Designing a nanobody against a CFA20 domain-containing protein

The target is a CFA20 domain-containing protein from Protostomia, or possibly one domain of it.

Target sequence: MLNHAMIRSEMFRNTFQSGFLSVLFSVGTKPLQLWDKKVRNGHIKRITDSDIQSLVLELLGNNVSTTYISCPADPRKSLGIKLPFLVLIVKNLKKYFTFEIQILDDAGIKRRFRASNYQSTTRVKPFICTMPLRLDENWNNVFFNVADFTKRAYGTNFVEVLRIQVHANCRIRRIYFCDRLYSDDELPAEFKLYLPVESNRSA

The site spans strands and loops. It is rich in positive charge, including target Arg76, Lys110, Arg112, Arg114 and Lys125, and offers nonpolar surface at Ile109, Phe127 and Ile128. The binder is a nanobody, with recognition loops CDR1, CDR2 and CDR3.

Starting nanobody: QLQLVESGGGLVQAGGSMRLSCAASGSIINYLVGWHRQAPGKQRELVAAIQNGVTDYDDSVKGRFTISRDNTKNTVYLQMNSLKVEDTAVYYCARSRWDPDGFDYWGQGTQVTVSS

A model of the two together, with the target as the first chain:
Amino acid sequence: MLNHAMIRSEMFRNTFQSGFLSVLFSVGTKPLQLWDKKVRNGHIKRITDSDIQSLVLELLGNNVSTTYISCPADPRKSLGIKLPFLVLIVKNLKKYFTFEIQILDDAGIKRRFRASNYQSTTRVKPFICTMPLRLDENWNNVFFNVADFTKRAYGTNFVEVLRIQVHANCRIRRIYFCDRLYSDDELPAEFKLYLPVESNRSA
Amino acid sequence: QLQLVESGGGLVQAGGSMRLSCAASGSIINYLVGWHRQAPGKQRELVAAIQNGVTDYDDSVKGRFTISRDNTKNTVYLQMNSLKVEDTAVYYCARSRWDPDGFDYWGQGTQVTVSS
Repeated sequence: MLNHAMIRSEMFRNTFQSGFLSVLFSVGTKPLQLWDKKVRNGHIKRITDSDIQSLVLELLGNNVSTTYISCPADPRKSLGIKLPFLVLIVKNLKKYFTFEIQILDDAGIKRRFRASNYQSTTRVKPFICTMPLRLDENWNNVFFNVADFTKRAYGTNFVEVLRIQVHANCRIRRIYFCDRLYSDDELPAEFKLYLPVESNRSA
Repeated sequence: QLQLVESGGGLVQAGGSMRLSCAASGSIINYLVGWHRQAPGKQRELVAAIQNGVTDYDDSVKGRFTISRDNTKNTVYLQMNSLKVEDTAVYYCARSRWDPDGFDYWGQGTQVTVSS
């Protein structure tokens, strides 16, 4: 008989994981299906972004810490994602922006990585590592190798992702995990910022 | 329902020592457990935390305070040495589900008063 409590606590742990695992896509029917949201003095809403002419999720708030989305939605659950690369497709709004990811390492310790565009230096503490995040103007593909950062910051091996949290201020197109870095030629069209316009097939 | 009960607080002279205890009614194994304090007119602050044998301390108490856990008694301790007047506060024990900012079970607190 299955342990009901263990099954309830890990969303993806016992599933086969390779290639890509998308946790948020702004164009879908329910882009926040896996997420809880908190809003104070701001908004989280779907809008059309003029630069890509497509739907995106906009997170705005006066206080970065009080407007955010968190996955899984249930704070008692965890993701169990073993894919080591996190990719955020986000637009720089020239405002403060932060995201966090919590992982389990092979020492059995839950570690949190926080990346902020207003952080000037990396600071490593036993349970949290905070680091600078540099964003180009407009839309970005933010790559984060959780396994590499775990090894470099703590000397331990990444086991799984427990939670991801994204704060104001940004626009989000997609958040996904993958098993390796993919070149532009390898990346499926649905994971690109600009979806290909259907062309008139030339010879 | 998890209950956390602090004990061991009281009055102590500067330079003295005191040990606080946090007894848990439920499992704290593999959870982050922290001691926080709140001085009059100040915000509550994390002073020490422990998870699975790994510890962290606020700079103001490092070298003077030691957090530890006895899993057989389901109890977390805070050994406070070389106490200063500025250590005067209500000390709270708390357990987190996933990070230091997300503590969701709190004790009622125990008063520590350091006299000059």

Numbering runs sequentially along each chain and follows no antibody scheme. All structures and effects described here come from computation and, though plausible, have not been checked by measurement. Substitutions are always in the nanobody, and each mutant is compared with the baseline, the best design so far.

What does Arg97Val/Asp99Gly/Asp101Glu do in CDR3? Arg97 rests against the similarly charged target Arg76, Asp99 grazes target Arg112, and Asp101 has no lasting contact.

Prediction: The effect is positive, and this mutant becomes the baseline. Glu101 forms salt bridges with target Arg112 and Arg114. The Val97 backbone hydrogen-bonds to target Gln102, which Gly99 brushes. Less repulsion and a longer acidic side chain plausibly help, though their contributions cannot be separated.

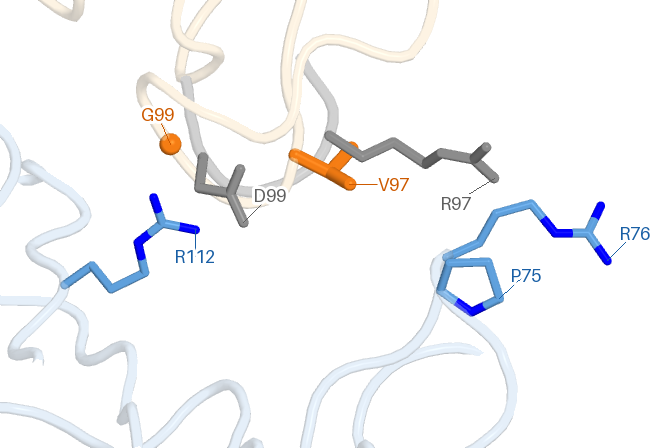
Arg97Val/Asp99Gly near target Pro75, Arg76 and Arg112, with old side chains gray, new ones orange and target residues blue. These views use one predicted model apiece and draw its polar contacts as dashes; the text counts only contacts that most of the models share.

How does Tyr31Phe/Ile50Arg/Asp56Ile fare? Tyr31 and Ile50 lightly touch target Lys110 and Phe127, respectively. Asp56, in CDR2, forms a salt bridge with target Lys125 and lies against Pro126 and Phe127.

Prediction: The effect is strongly negative, and the nanobody cannot be placed reliably. Losing the salt bridge while bringing arginine toward a basic surface may be responsible.

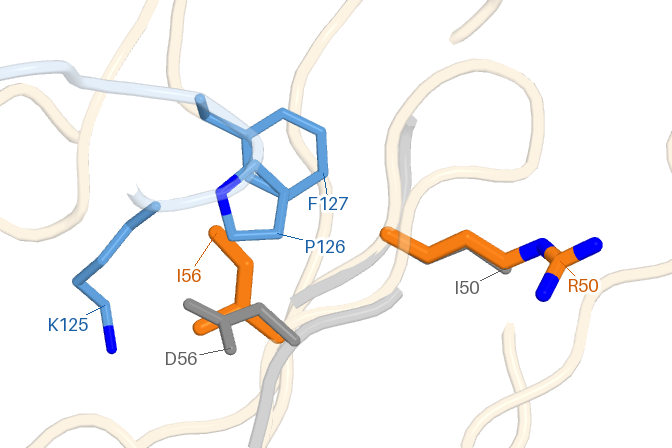
Ile50Arg/Asp56Ile overlaid on the baseline pose, with target Lys125, Pro126 and Phe127.

What about Asn30Asp/Pro100Ile/Gly102Asp? Asn30, in CDR1, skims target Lys110. In CDR3, Pro100 sits against target Phe127 and Ile128, while Gly102 has no regular partner.

Prediction: A positive effect makes this the new baseline. Ile100 keeps proline's packing and adds a backbone hydrogen bond to target Arg112. Asp102 pairs with that arginine and hydrogen-bonds to target Gln102, while Asp30 stays peripheral. Unlike proline, isoleucine has a backbone NH to donate, which may contribute to the shared gain.

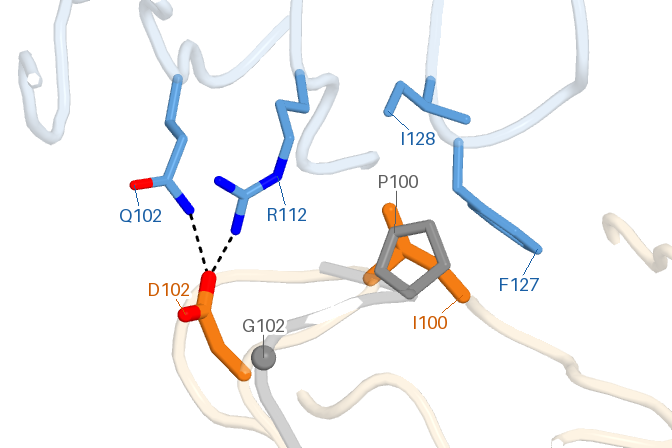
Pro100Ile/Gly102Asp with target Gln102, Arg112, Phe127 and Ile128.

What follows from Asp104Ala? This CDR3 aspartate makes no persistent contact with the target.

Prediction: The effect is positive, so Ala104 joins the baseline. It has no steady contact either, but elsewhere nanobody Gln51 and Asn52 gain hydrogen bonds to the target Gly108 backbone, and Asn52 settles against target Ile109. Nanobody Asp102 loses its hydrogen bond and salt bridge. The benefit seems indirect, and the contacts leave its cause unclear.

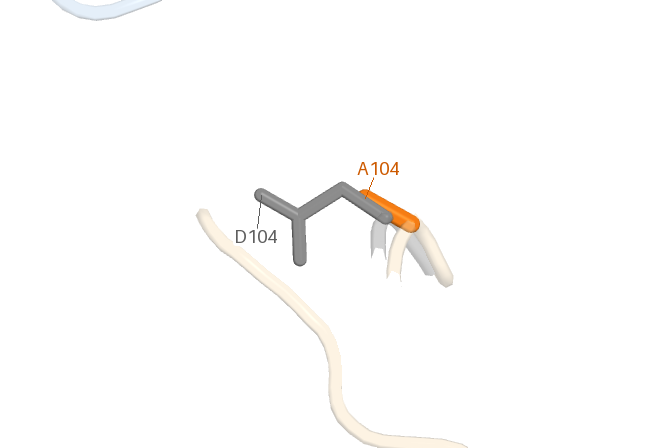
Asp104Ala, with no target residue near enough to draw.

How does the interface respond to Thr55Phe/Asp56Trp/Trp98Asp? Thr55 grazes target Pro126 and Phe127, and Asp56 pairs with target Lys125. Trp98 nestles against target Arg76, Lys77, Ser78, Leu162 and Arg163 and hydrogen-bonds to the target Pro75 backbone.

Prediction: The effect is large and negative, with no dependable pose. Aspartate probably cannot replace tryptophan's broad packing, even among basic residues, but the simultaneous loss of Asp56 could also matter.

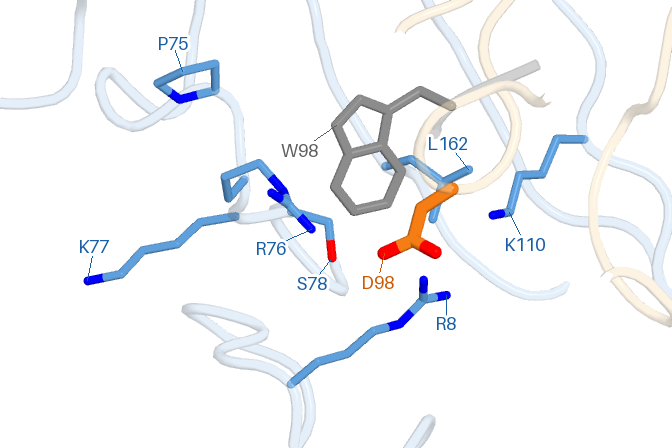
Trp98Asp overlaid on the baseline pose, with target Pro75 to Ser78 and Leu162.

What would you expect from Asp30Gly/Glu101Asp/Asp102Gly? Asp30 and Asp102 just reach target Lys110 and Arg112, respectively. Glu101 forms a salt bridge with target Arg114, close to the like charge of target Glu100.

Prediction: A strongly negative effect results, and the model finds no convincing placement. Removing acids and shortening another may weaken the charge match, and extra glycines may loosen the loops.

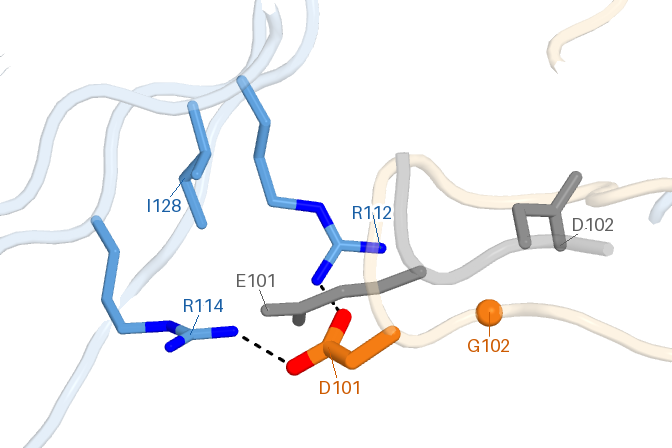
Glu101Asp/Asp102Gly with target Arg112, Arg114 and Ile128.

Where does Asn52Leu/Asp102Ser/Tyr105Leu lead? Asn52, in CDR2, hydrogen-bonds to the backbone of target Ala107 and Gly108 and leans on Ile109. In CDR3, Asp102 brushes target Arg112, and Tyr105 hydrogen-bonds to target Arg76.

Prediction: The effect is sharply negative. Leu52 lies against target Gly108 and Ile109 without hydrogen bonds, and Leu105 loses steady contact. Ser102 gains a hydrogen bond to target Arg112, apparently too little to offset the lost polar contacts.

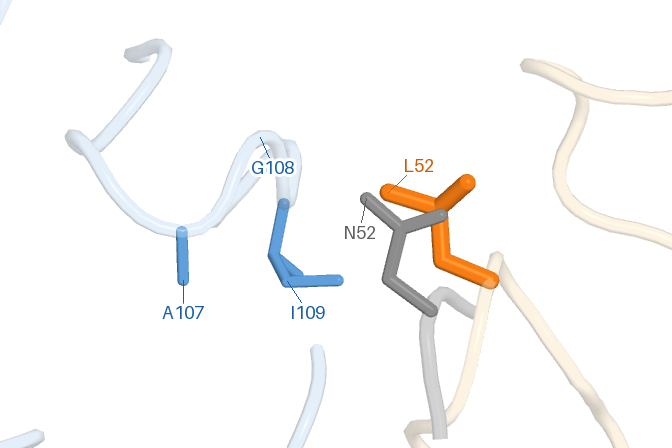
Asn52Leu beside target Ala107, Gly108 and Ile109.

What happens in CDR2 with Gln51Leu/Thr55Val/Asp56Lys? Gln51 hydrogen-bonds to the backbone of target Gly108 and Lys110 and rests on Ile109 and Phe127. Thr55 makes only glancing contact, and Asp56 pairs with target Lys125.

Prediction: This mutant has a strongly negative effect and no trustworthy pose. Leucine's side chain cannot form hydrogen bonds, and Lys56 would face a like charge, so either could be at fault.

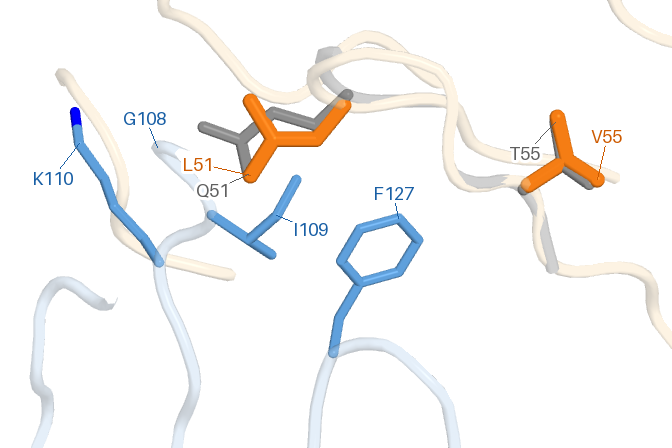
Gln51Leu/Thr55Val overlaid on the baseline pose, with target Gly108, Ile109, Lys110 and Phe127.

What does Ile100Tyr do alone? Ile100 fits against target Arg112, Phe127 and Ile128, and its backbone hydrogen-bonds to that arginine.

Prediction: The effect is negative. Tyr100 retains the backbone bond and the nonpolar partners but stops packing against target Arg112, and nanobody Gln51 loses its bond to target Gly108. A ring may fit here less well than a compact, branched side chain.

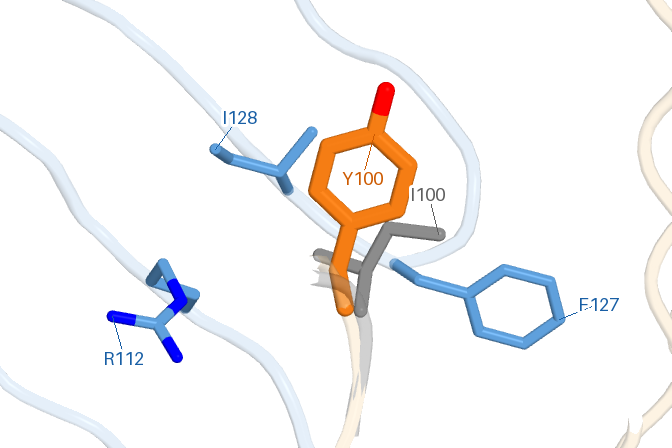
Ile100Tyr with target Arg112, Phe127 and Ile128.

And Gly99Asp, which restores the starting residue? In the baseline, Gly99 only skims target Lys110.

Prediction: The effect is strongly negative. Asp99 gains a salt bridge with target Arg112 and a hydrogen bond to Gln102, yet nanobody Gln51 and Val97 lose their bonds to target Gly108 and Lys110, respectively, and nanobody Asn52 leaves target Ile109. Glycine's small size or flexibility probably lets the surrounding interface seat properly.

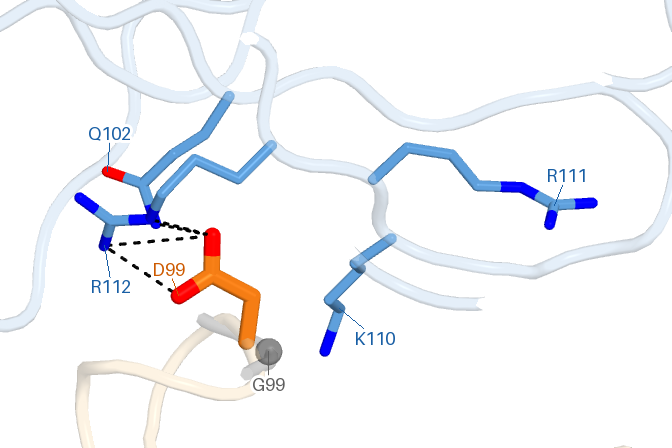
Gly99Asp with target Gln102, Lys110, Arg111 and Arg112.

How about Gly53Asp/Val97Arg/Glu101Met? Gly53, in CDR2, has no stable contact, the Val97 backbone hydrogen-bonds to target Lys110, and Glu101 pairs with target Arg114.

Prediction: A large negative effect comes with a shifted pose. Asp53 finds no partner, Arg97 meets target Pro75, and Met101 spreads over target Gln102, Lys110 to Arg112, and Phe127. This packing seemingly cannot repay the lost salt bridge and hydrogen bonds to the target backbone.

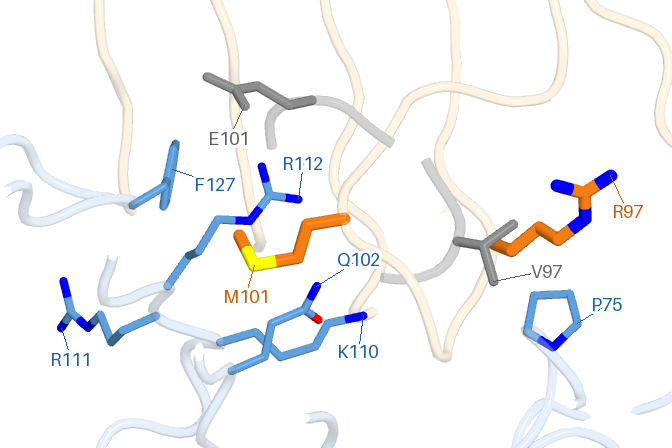
Val97Arg/Glu101Met with the baseline overlaid on the mutant's pose, near target Pro75, Gln102, Arg112 and Phe127.

What comes of Tyr31Thr/Ile50Leu/Glu101Lys? Tyr31 and Ile50 graze target Lys110 and Phe127, respectively, while Glu101 lies near both target Glu100 and its salt-bridge partner Arg114.

Prediction: The effect is heavily negative. Thr31 loses contact, Leu50 remains marginal, and Lys101 lies along target Arg112, near the like charge of Arg114. Although nanobody Asp102 regains its salt bridge, the charge reversal is a likely, though not isolated, cause.

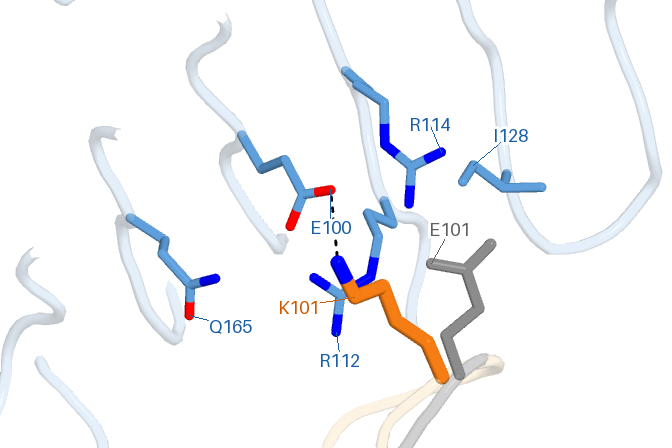
Glu101Lys among target Glu100, Arg112, Arg114, Ile128 and Gln165.

How would you judge Asp56Phe/Trp98Tyr/Ile100Gln? Asp56 pairs with target Lys125, Trp98 covers the target loop from Pro75 to Ser78, and Ile100 contacts target Arg112, Phe127 and Ile128.

Prediction: The effect is strongly negative, leaving the pose uncertain. A lost charge, a smaller ring and a polar group against nonpolar surface could each contribute.

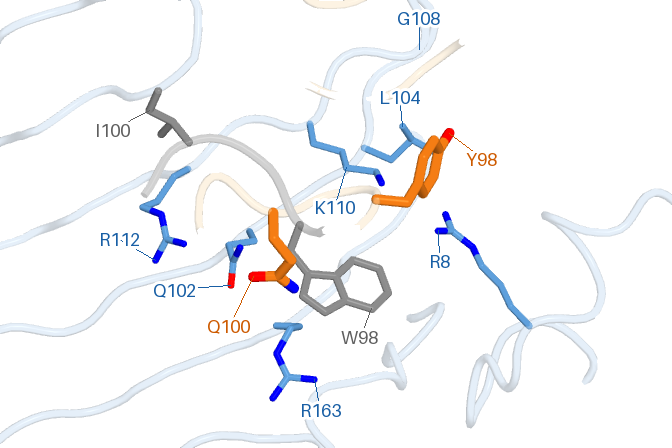
Trp98Tyr/Ile100Gln overlaid on the baseline pose, with target Gln102, Lys110, Arg112 and Arg163.

What does Ile100Phe bring? It replaces the same isoleucine, lying against target Arg112, Phe127 and Ile128, with a purely nonpolar ring.

Prediction: Its effect is negative. As with tyrosine, the backbone bond survives, but packing against target Arg112 goes, as does the bond from nanobody Gln51 to target Gly108. This suggests that the trouble is ring size or shape rather than tyrosine's hydroxyl.

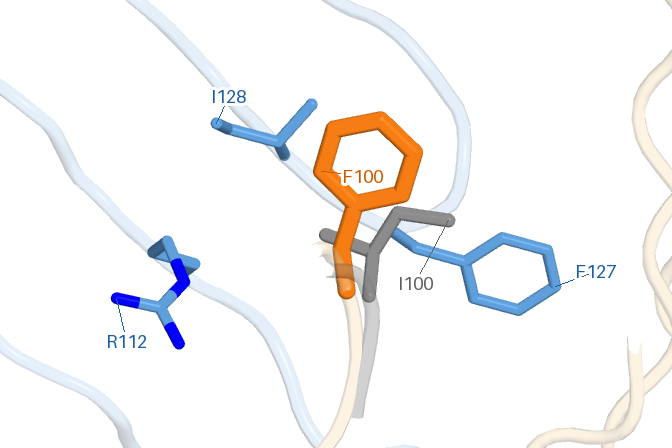
Ile100Phe with target Arg112, Phe127 and Ile128.

How does CDR3 take Val97Arg/Trp98Arg/Asp102Gly? Val97 bonds through its backbone to target Lys110, Trp98 lies against the target loop around Arg76, and Asp102 lightly touches target Arg112.

Prediction: The negative effect is large, and no reliable placement emerges. Added positive charge probably suits this basic site poorly, and tryptophan's broad ring is gone too.

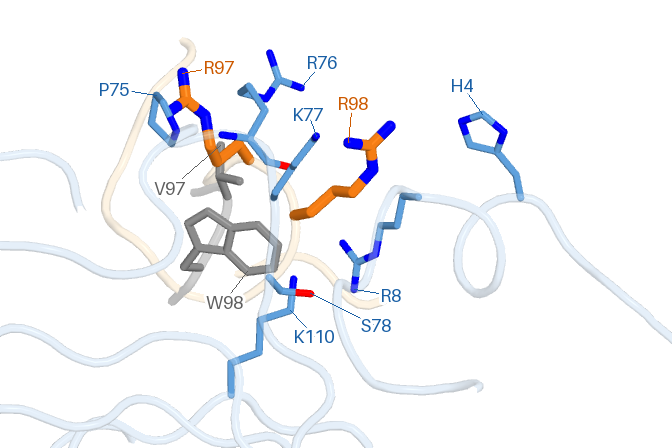
Val97Arg/Trp98Arg overlaid on the baseline pose, with target Pro75 to Ser78 and Lys110.

What results from Asp30Gly/Val97Arg/Glu101Met? Asp30 brushes target Lys110, the Val97 backbone bonds to that lysine, and Glu101 pairs with target Arg114.

Prediction: The effect is strongly negative, and the pose moves. Arg97 lies against target Pro75 and Arg76, and Met101 again packs broadly, while nanobody Gln51 and Asn52 lose bonds to target Gly108 and Ala107, respectively. Both mutants containing Val97Arg/Glu101Met shift, which implicates the pair without separating its members.

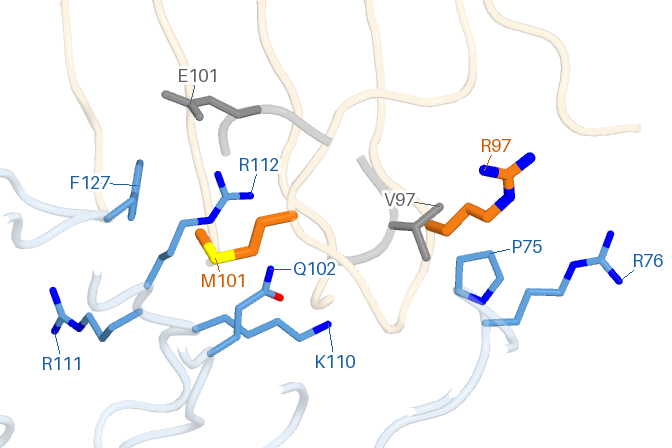
Val97Arg/Glu101Met with the baseline overlaid on the mutant's pose, near target Pro75, Arg76, Gln102 and Arg112.

The best design overall is the baseline reached with Asp104Ala, carrying Asn30Asp/Arg97Val/Asp99Gly/Pro100Ile/Asp101Glu/Gly102Asp/Asp104Ala. Relative to the start, the predicted effect is strongly positive, and the interface is modelled with confidence.

Final nanobody: QLQLVESGGGLVQAGGSMRLSCAASGSIIDYLVGWHRQAPGKQRELVAAIQNGVTDYDDSVKGRFTISRDNTKNTVYLQMNSLKVEDTAVYYCARSVWGIEDFAYWGQGTQVTVSS

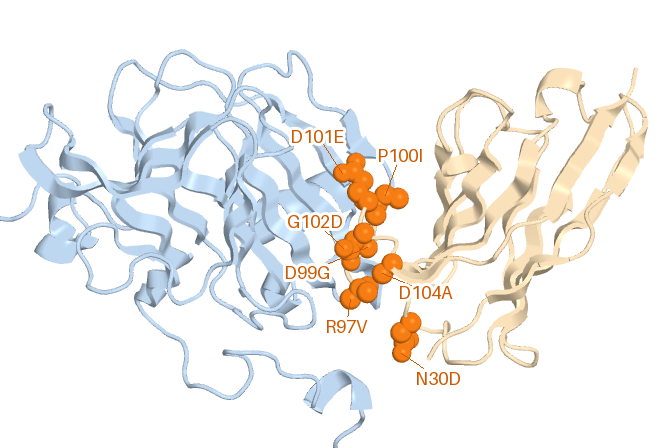
The whole final complex, with the target pale blue, the nanobody pale orange and side chains that differ from the start as orange spheres.

What, then, does this target want? In CDR2, the predictions favor amides at Gln51 and Asn52 to hydrogen-bond with the target backbone, and an acid at position 56 for target Lys125. Nonpolar nanobody residues Leu32, Ala49 and Val54 cover target Phe127, though none is varied here. In CDR3, the favored pattern is an uncharged Val97, a broad Trp98, glycine at 99, a branched Ile100, Glu101 reaching target Arg114, alanine rather than aspartate at 104, and Tyr105 bonding to target Arg76.

Single substitutions support the choices at nanobody positions 99, 100 and 104, while the others rest on combined changes. The predictions argue against adding positive charge, placing aromatic rings at 100, or trading polar contacts for nonpolar packing. Even on this basic surface, they disfavor an acid at 99, where a new salt bridge comes at the expense of contacts elsewhere.